The target is a bacterial FeoA family protein.

Target sequence: MKKLNELQAGNVGKVQSIGGDVHFQSRITSIGLTPGSIVEIVQNKRKRPLLIYSRDSLIAINRKDAELIEMKGN

Starting binder sequence: SDFDRVMSRASQGEPPAVKLSLADPRDAAIAIHEIFIEKAREAGMTGLQRDVEDSLARVKAMRGPVSSAEFDAIAEELRRQLIKAAQ

Nothing here is measured; all structures and outcomes are computed predictions.

In round 1, the P16A/A23L variant is a drop, predicted to bind far worse than the starting design, which remains the template. Both positions lie in binder loops: Pro16 rests on target Tyr53, and Ala23 nestles among target Pro49, Ala60, Ile61 and Asn62. The variant cannot be placed reliably on the target, so there are no new contacts to explain the loss.

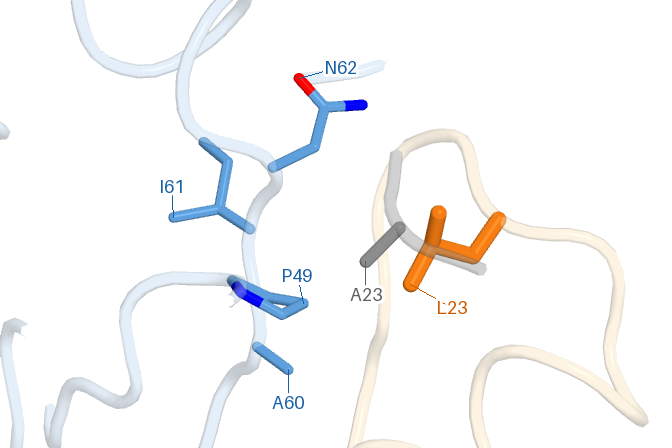
A23L beside target Pro49, Ala60, Ile61 and Asn62, with the old side chain gray, the new one orange and target residues blue. Dashes in these pictures mark polar contacts in a single prediction; the text goes by what most predictions agree on, which may be fewer bonds.

The thing to know about V18K/D27E/I30V/H33L, in round 2, is that it greatly weakens the predicted interaction. In the template, strand residue Val18 grazes target Leu58. On binder helix 2, Asp27 meets target Pro49, Ile30 brushes target Arg48, and His33 makes no lasting contact. Again no dependable complex emerges, leaving the cause open.

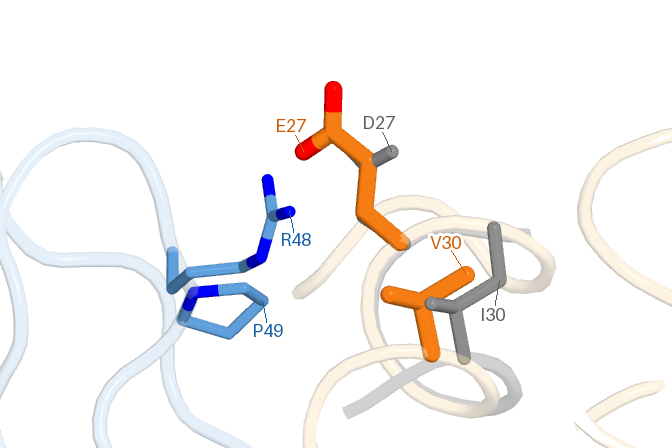
D27E and I30V near target Arg48 and Pro49.

Round 3 is mutant R9K/V18F/K19G/F36E; predicted binding is diminished. On binder helix 1, Lys9 loses the salt bridge that arginine makes with target Asp56. In the strand, Gly19 keeps a backbone hydrogen bond to target Leu58 but lets go of Ser57 and Ala60. Binder Phe18 now leans on Leu58, while Glu36 abandons phenylalanine's contact there. Flexible glycine may loosen the strand pairing, though no mutation is isolated.

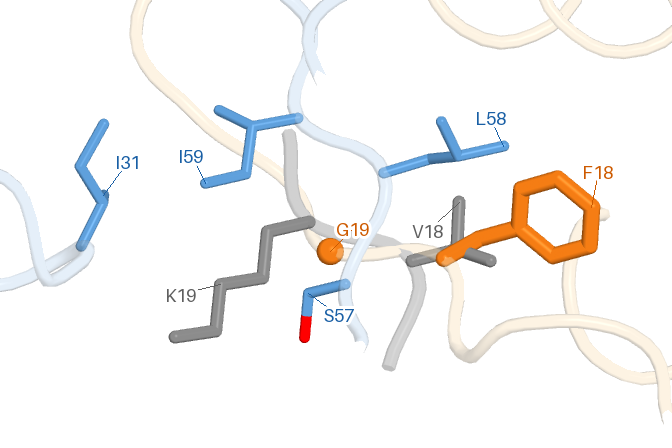
K19G and V18F with target Ile31, Ser57, Leu58 and Ile59.

The A23K/F36L variant of round 4 is a drop, with worse modelled binding. Neither new side chain holds onto the target, so the binder gives up both the fit of Ala23 around target Pro49 and the contact of Phe36 with target Leu58. Neighbouring binder Leu22 also leaves target Arg27 and Asp65. A long, charged lysine plausibly suits this largely nonpolar niche poorly.

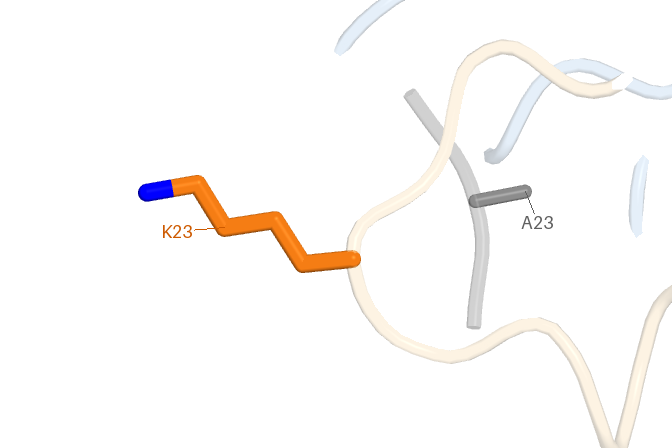
A23K, with the old binder laid onto the new pose and no target residue close enough to draw.

In round 5, the thing to know about D2F is that it greatly strengthens the predicted interaction. Asp2, on binder helix 1, holds its negative charge against target Glu40, whereas Phe2 lies on target Val42. The gain probably combines relief from charge repulsion with a new hydrophobic contact. This variant becomes the template.

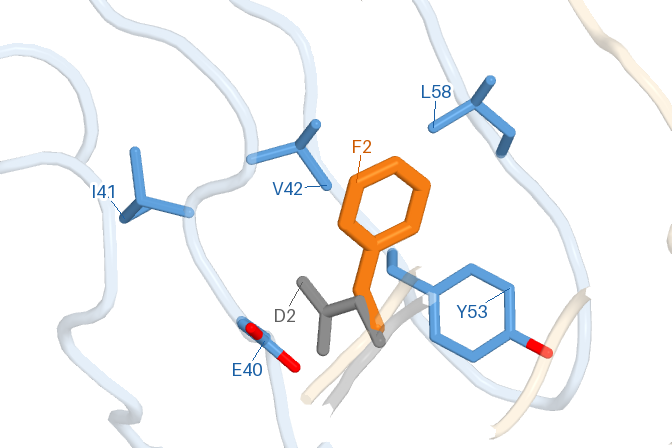
D2F among target Glu40, Ile41, Val42, Tyr53 and Leu58.

Round 6 is mutant A23W; computed binding is greatly diminished. Binder Trp23 touches target Asn62 in place of alanine's partners Pro49, Ala60 and Ile61, and binder Leu22 comes away from target Phe24 and Asp65. The indole appears too large for the niche and may displace the loop.

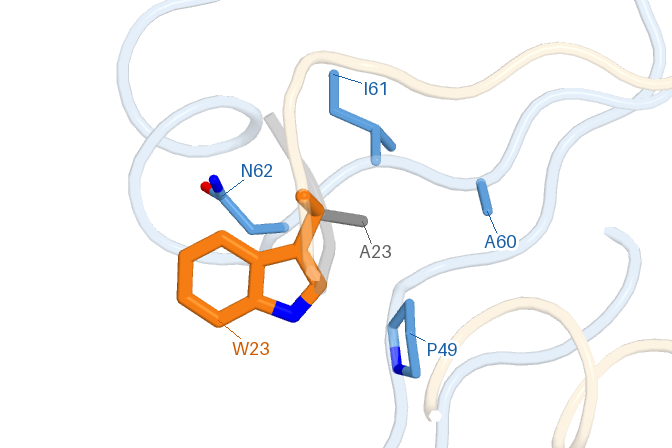
A23W with target Pro49, Ala60, Ile61 and Asn62.

The R9K/A23L variant of round 7 is dropped, as it is expected to bind worse. Binder Leu23 retains alanine's partners and adds target Asn62, but its neighbour Leu22 loses target Phe24 and Asp65. Binder Lys9 hardly reaches target Asp56, and the salt bridge disappears. Either mutation could be responsible.

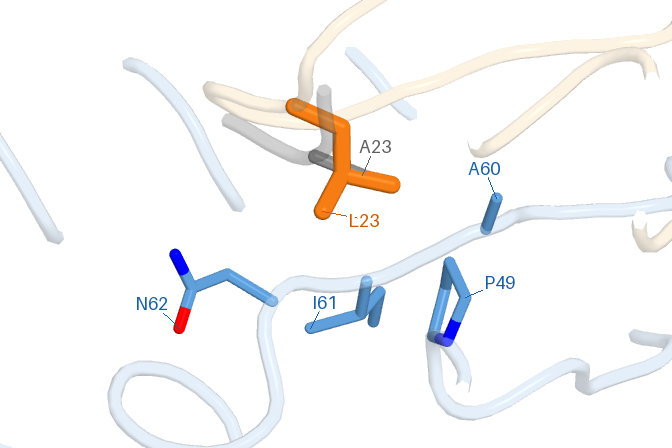
A23L beside target Pro49, Ala60, Ile61 and Asn62.

What matters about A23L/I32D, in round 8, is that it sharply weakens the modelled interaction. Ile32, on binder helix 2, sits against target Leu51 and Leu58, which Asp32 only skims. Binder Leu23 stays by target Pro49, but the binder strand loses its backbone bonds to target Ala60. A carboxylate facing leucines is the likeliest cost.

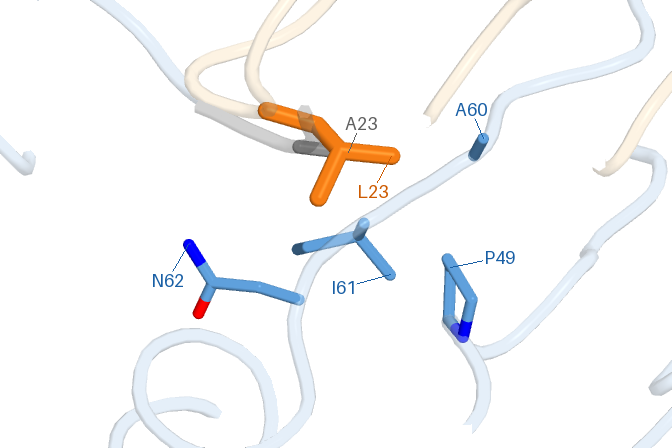
A23L and target Pro49, Ala60, Ile61 and Asn62.

Round 9 is mutant R5V; predicted binding is preserved, and the template stays. On binder helix 1, Val5 keeps arginine's contact with target Tyr53 but forfeits its salt bridge to Glu40. That bridge seems to contribute little, as is common for exposed charge pairs.

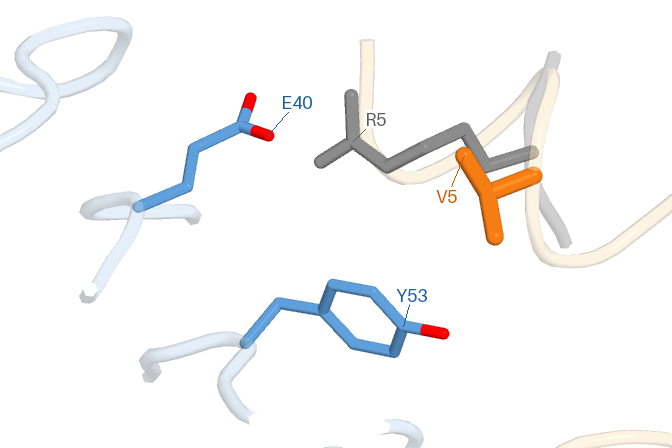
R5V next to target Glu40 and Tyr53.

In round 10, the F2I/K19R variant is a drop, predicted to bind worse. Binder Ile2 still meets target Val42 and adds Glu40 and Tyr53. Binder Arg19 maintains the strand pairing but loses lysine's contact with target Ser57 and its hydrogen bond to the backbone of target Ile31. Those losses may matter, although the mutations are not separated.

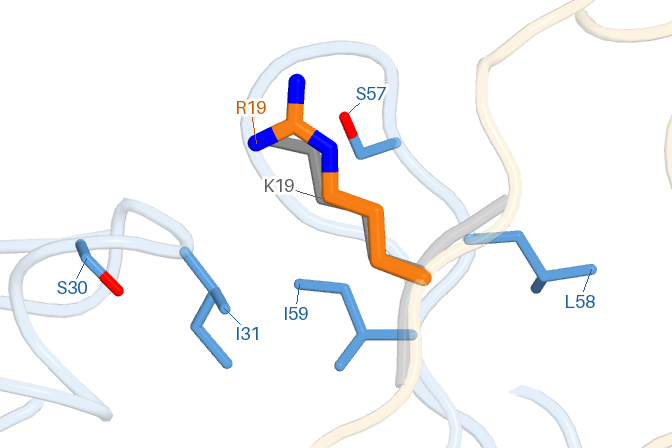
K19R with target Ser30, Ile31, Ser57, Leu58 and Ile59.

The thing to know about round 11's V18W/D27I/I30Q/E34W is that it severely weakens the computed interaction. Binder Trp18 lies against target Leu58, and Ile27 keeps the contact with target Pro49. The losses cluster at target Arg48: binder Trp34 touches it without glutamate's salt bridge, and neither Gln30 nor Ala31 holds it. Whether that accounts for so large a fall is unclear.

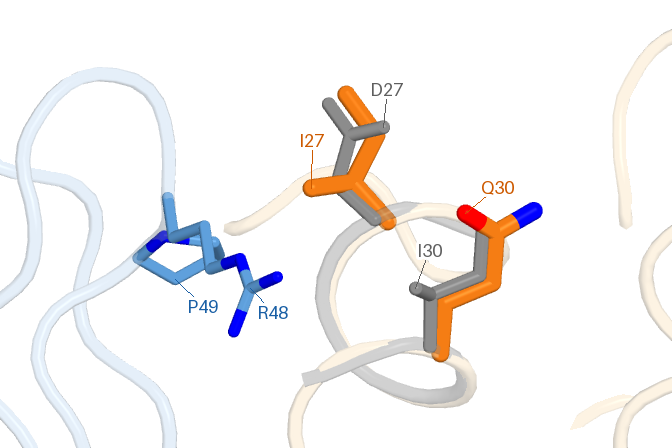
D27I and I30Q near target Arg48 and Pro49.

Round 12 is mutant S21A/D27Y; predicted binding is enhanced, and both mutations enter the template. In the binder strand, Ala21 keeps serine's contacts with target Ala60 and Ile61 and adds a backbone bond to Asn62, while binder Leu20 gains a hydrogen bond to target Arg27. Binder Tyr27 offers target Pro49 an aromatic ring in place of a carboxylate. Longer strand pairing and ring-on-proline packing could both help.

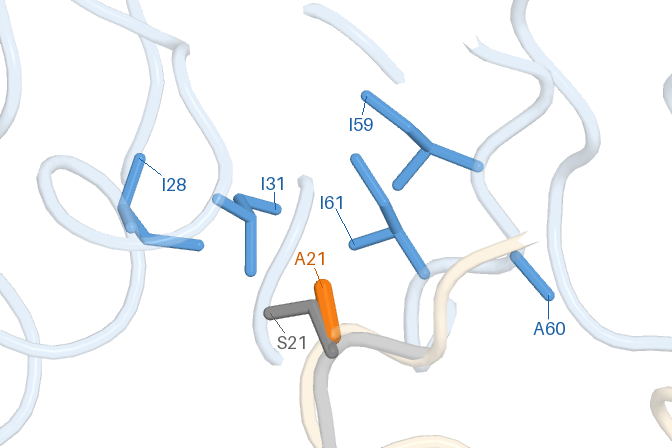
S21A among target Ile28, Ile31, Ile59, Ala60 and Ile61.

The K19R/L22I/A28L/I35M variant of round 13 is a drop, with far worse expected binding. Binder Arg19 again loses the hydrogen bond to target Ile31, and Ile22 lacks leucine's contact with target Phe24. On helix 2, Met35 keeps isoleucine's partners, while Leu28 presses on target Pro49 and Ala60, which alanine scarcely reaches. That added contact may amount to crowding.

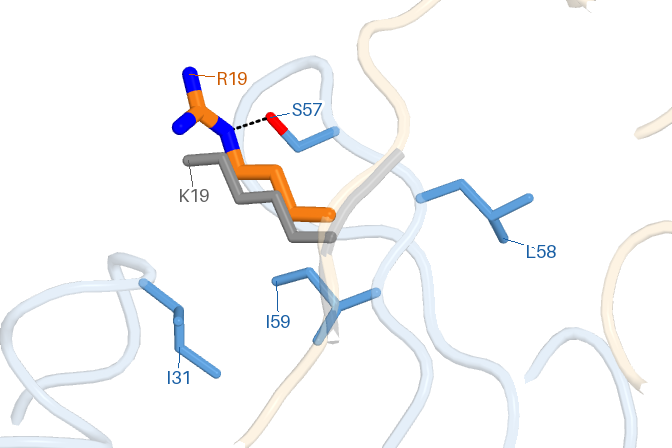
K19R beside target Ile31, Ser57, Leu58 and Ile59.

In round 14, the point about R5V/R9K/I30D/A31R is that it greatly weakens the predicted interaction. Binder Ala31 fits against target Arg48 and Leu51; Arg31 touches both but brings a positive charge close to Arg48. Repulsion is the leading suspect, since R5V is tolerated alone, binder Lys9 here keeps the bridge to target Asp56, and Asp30 gives up only a faint contact.

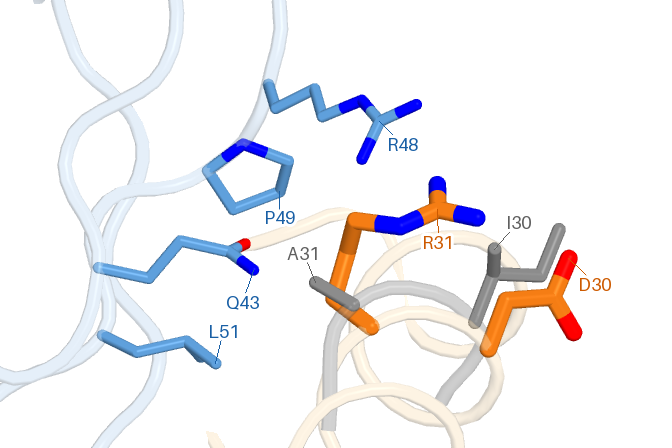
A31R and I30D with target Gln43, Arg48, Pro49 and Leu51.

Round 15 is mutant E38R; modelled binding is preserved, and the template is unchanged. With either side chain, this position on binder helix 2 only grazes target Gln43, which probably explains why reversing its charge matters so little.

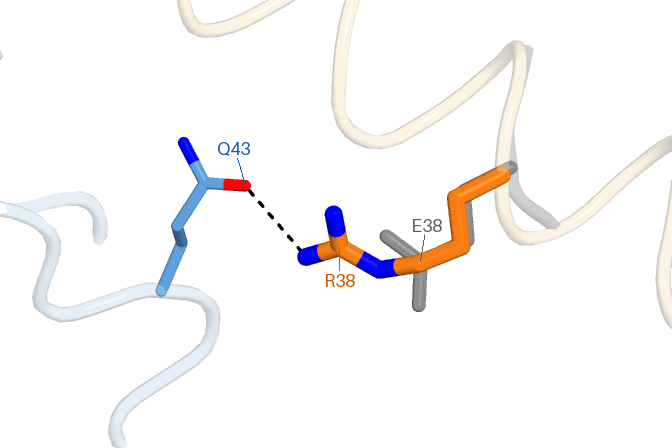
E38R near target Gln43.

The V18K/K19M/L20I/I35Y variant of round 16 is a keeper, predicted to bind better, and becomes the template. The binder strand appears to slip by one residue. Ile20 takes over position 19's backbone bonds to target Leu58 and Ala60 and nestles against target Ile31, Ser57 and Ile59. Binder Lys18 pairs with the backbone of target Asp56 and Leu58, and Met19 lies on Leu58. On helix 2, Tyr35 retains isoleucine's contacts with target Val42, Gln43 and Leu51. Covering the target's isoleucines with a branched hydrophobic residue may help, but the credit belongs to the set.

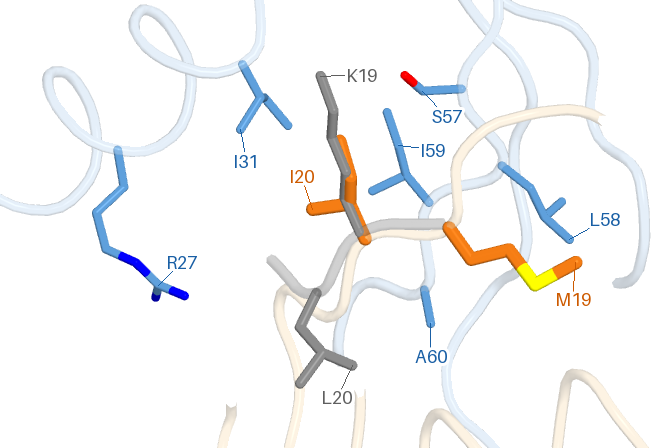
L20I and K19M with target Arg27, Ile31 and Ser57 through Ala60.

The thing to know about F2I/A17P/K18E/I20R, in round 17, is that it leaves the predicted interaction about the same, so the template stays. Binder Ile2 still covers target Val42 and Tyr53, and loop residue Pro17 keeps alanine's contacts with target Tyr53 and Ser57. Binder Glu18 and Arg20 shed some packing but retain their backbone bonds, suggesting that pairing matters more here than side-chain identity.

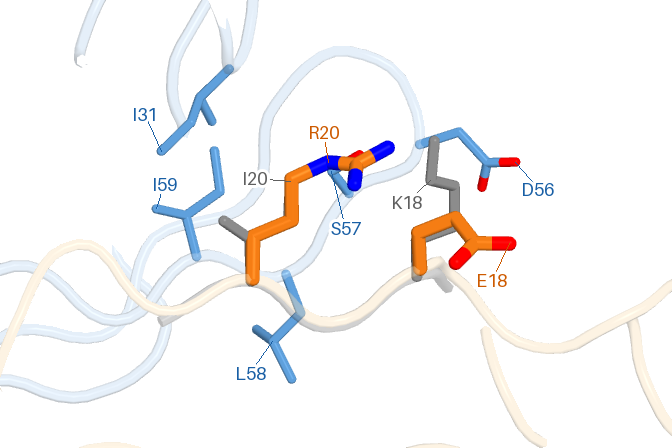
I20R and K18E with target Ile31 and Asp56 through Ile59.

Round 18 is mutant F2L/M19S/I20P/I32V; computed binding is greatly diminished. Binder Leu2 and Val32 keep their predecessors' partners, while Ser19 hardly reaches target Leu58. Binder Pro20 loses the backbone bonds to target Leu58 and Ala60. Proline has no amide hydrogen to donate, so broken strand pairing is probably the main cause.

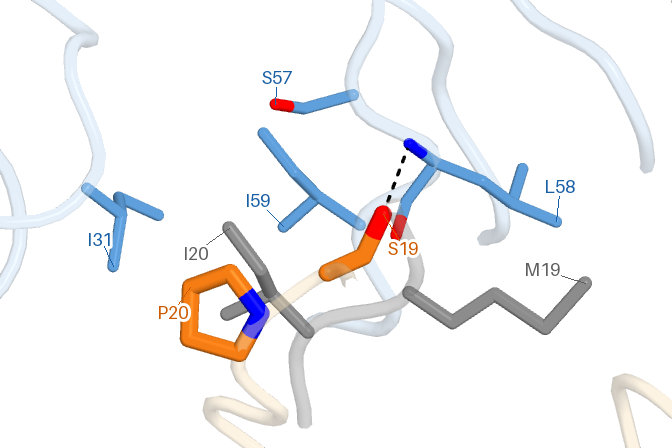
I20P and M19S beside target Ile31, Ser57, Leu58 and Ile59.

In round 19, the A23L/E34T variant brings no predicted gain or loss and is not carried forward. Binder Leu23 fits among target Pro49, Ala60, Ile61 and Asn62, so leucine can be tolerated in this setting. Binder Thr34 gives up the salt bridge to target Arg48, but binder Glu38 forms one instead, perhaps compensating.

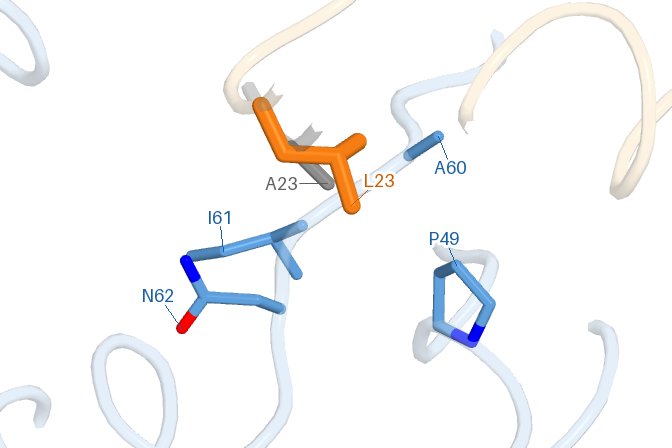
A23L among target Pro49, Ala60, Ile61 and Asn62.

The best design is the round 16 template, which carries D2F/V18K/K19M/L20I/S21A/D27Y/I35Y and is predicted to bind far better than the start.

Final binder sequence: SFFDRVMSRASQGEPPAKMIALADPRYAAIAIHEYFIEKAREAGMTGLQRDVEDSLARVKAMRGPVSSAEFDAIAEELRRQLIKAAQ

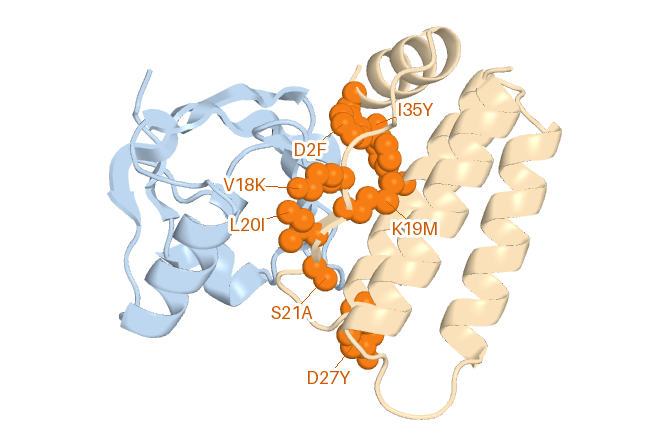
The whole final complex, with the target pale blue, the binder pale orange and side chains that differ from the start as orange spheres.

The predictions favor a binder whose residues 18 to 23 run alongside target Asp56 to Asn62, held by backbone hydrogen bonds. In the final arrangement, binder positions 18 and 20 accept charged side chains while that pairing survives; variants with glycine at 19 or proline at 20 lose pairing and fare worse. In the adjoining binder loop, leucine at 22 covers the target's isoleucines, and alanine is the safest choice at 23. Leucine at 23 is tolerated in only one setting, lysine is doubtful, and tryptophan is best avoided.

On the binder helices, the predictions favor nonpolar side chains facing target Val42, Leu51, Tyr53 and Leu58. The clearest gain is phenylalanine in place of aspartate at binder position 2, where isoleucine can also serve in one combination. Binder Ile32 and Tyr35 extend that cover, and Tyr27, introduced together with Ala21, rests on target Pro49. Around the rim, the preferred pattern is binder Arg9 opposite target Asp56, with a small residue at 31 and a glutamate within reach of target Arg48; the bridge from binder Arg5 appears dispensable. The charges to avoid are an acid beside target Glu40, a base pressed against target Arg48, and a carboxylate facing target Leu51 and Leu58.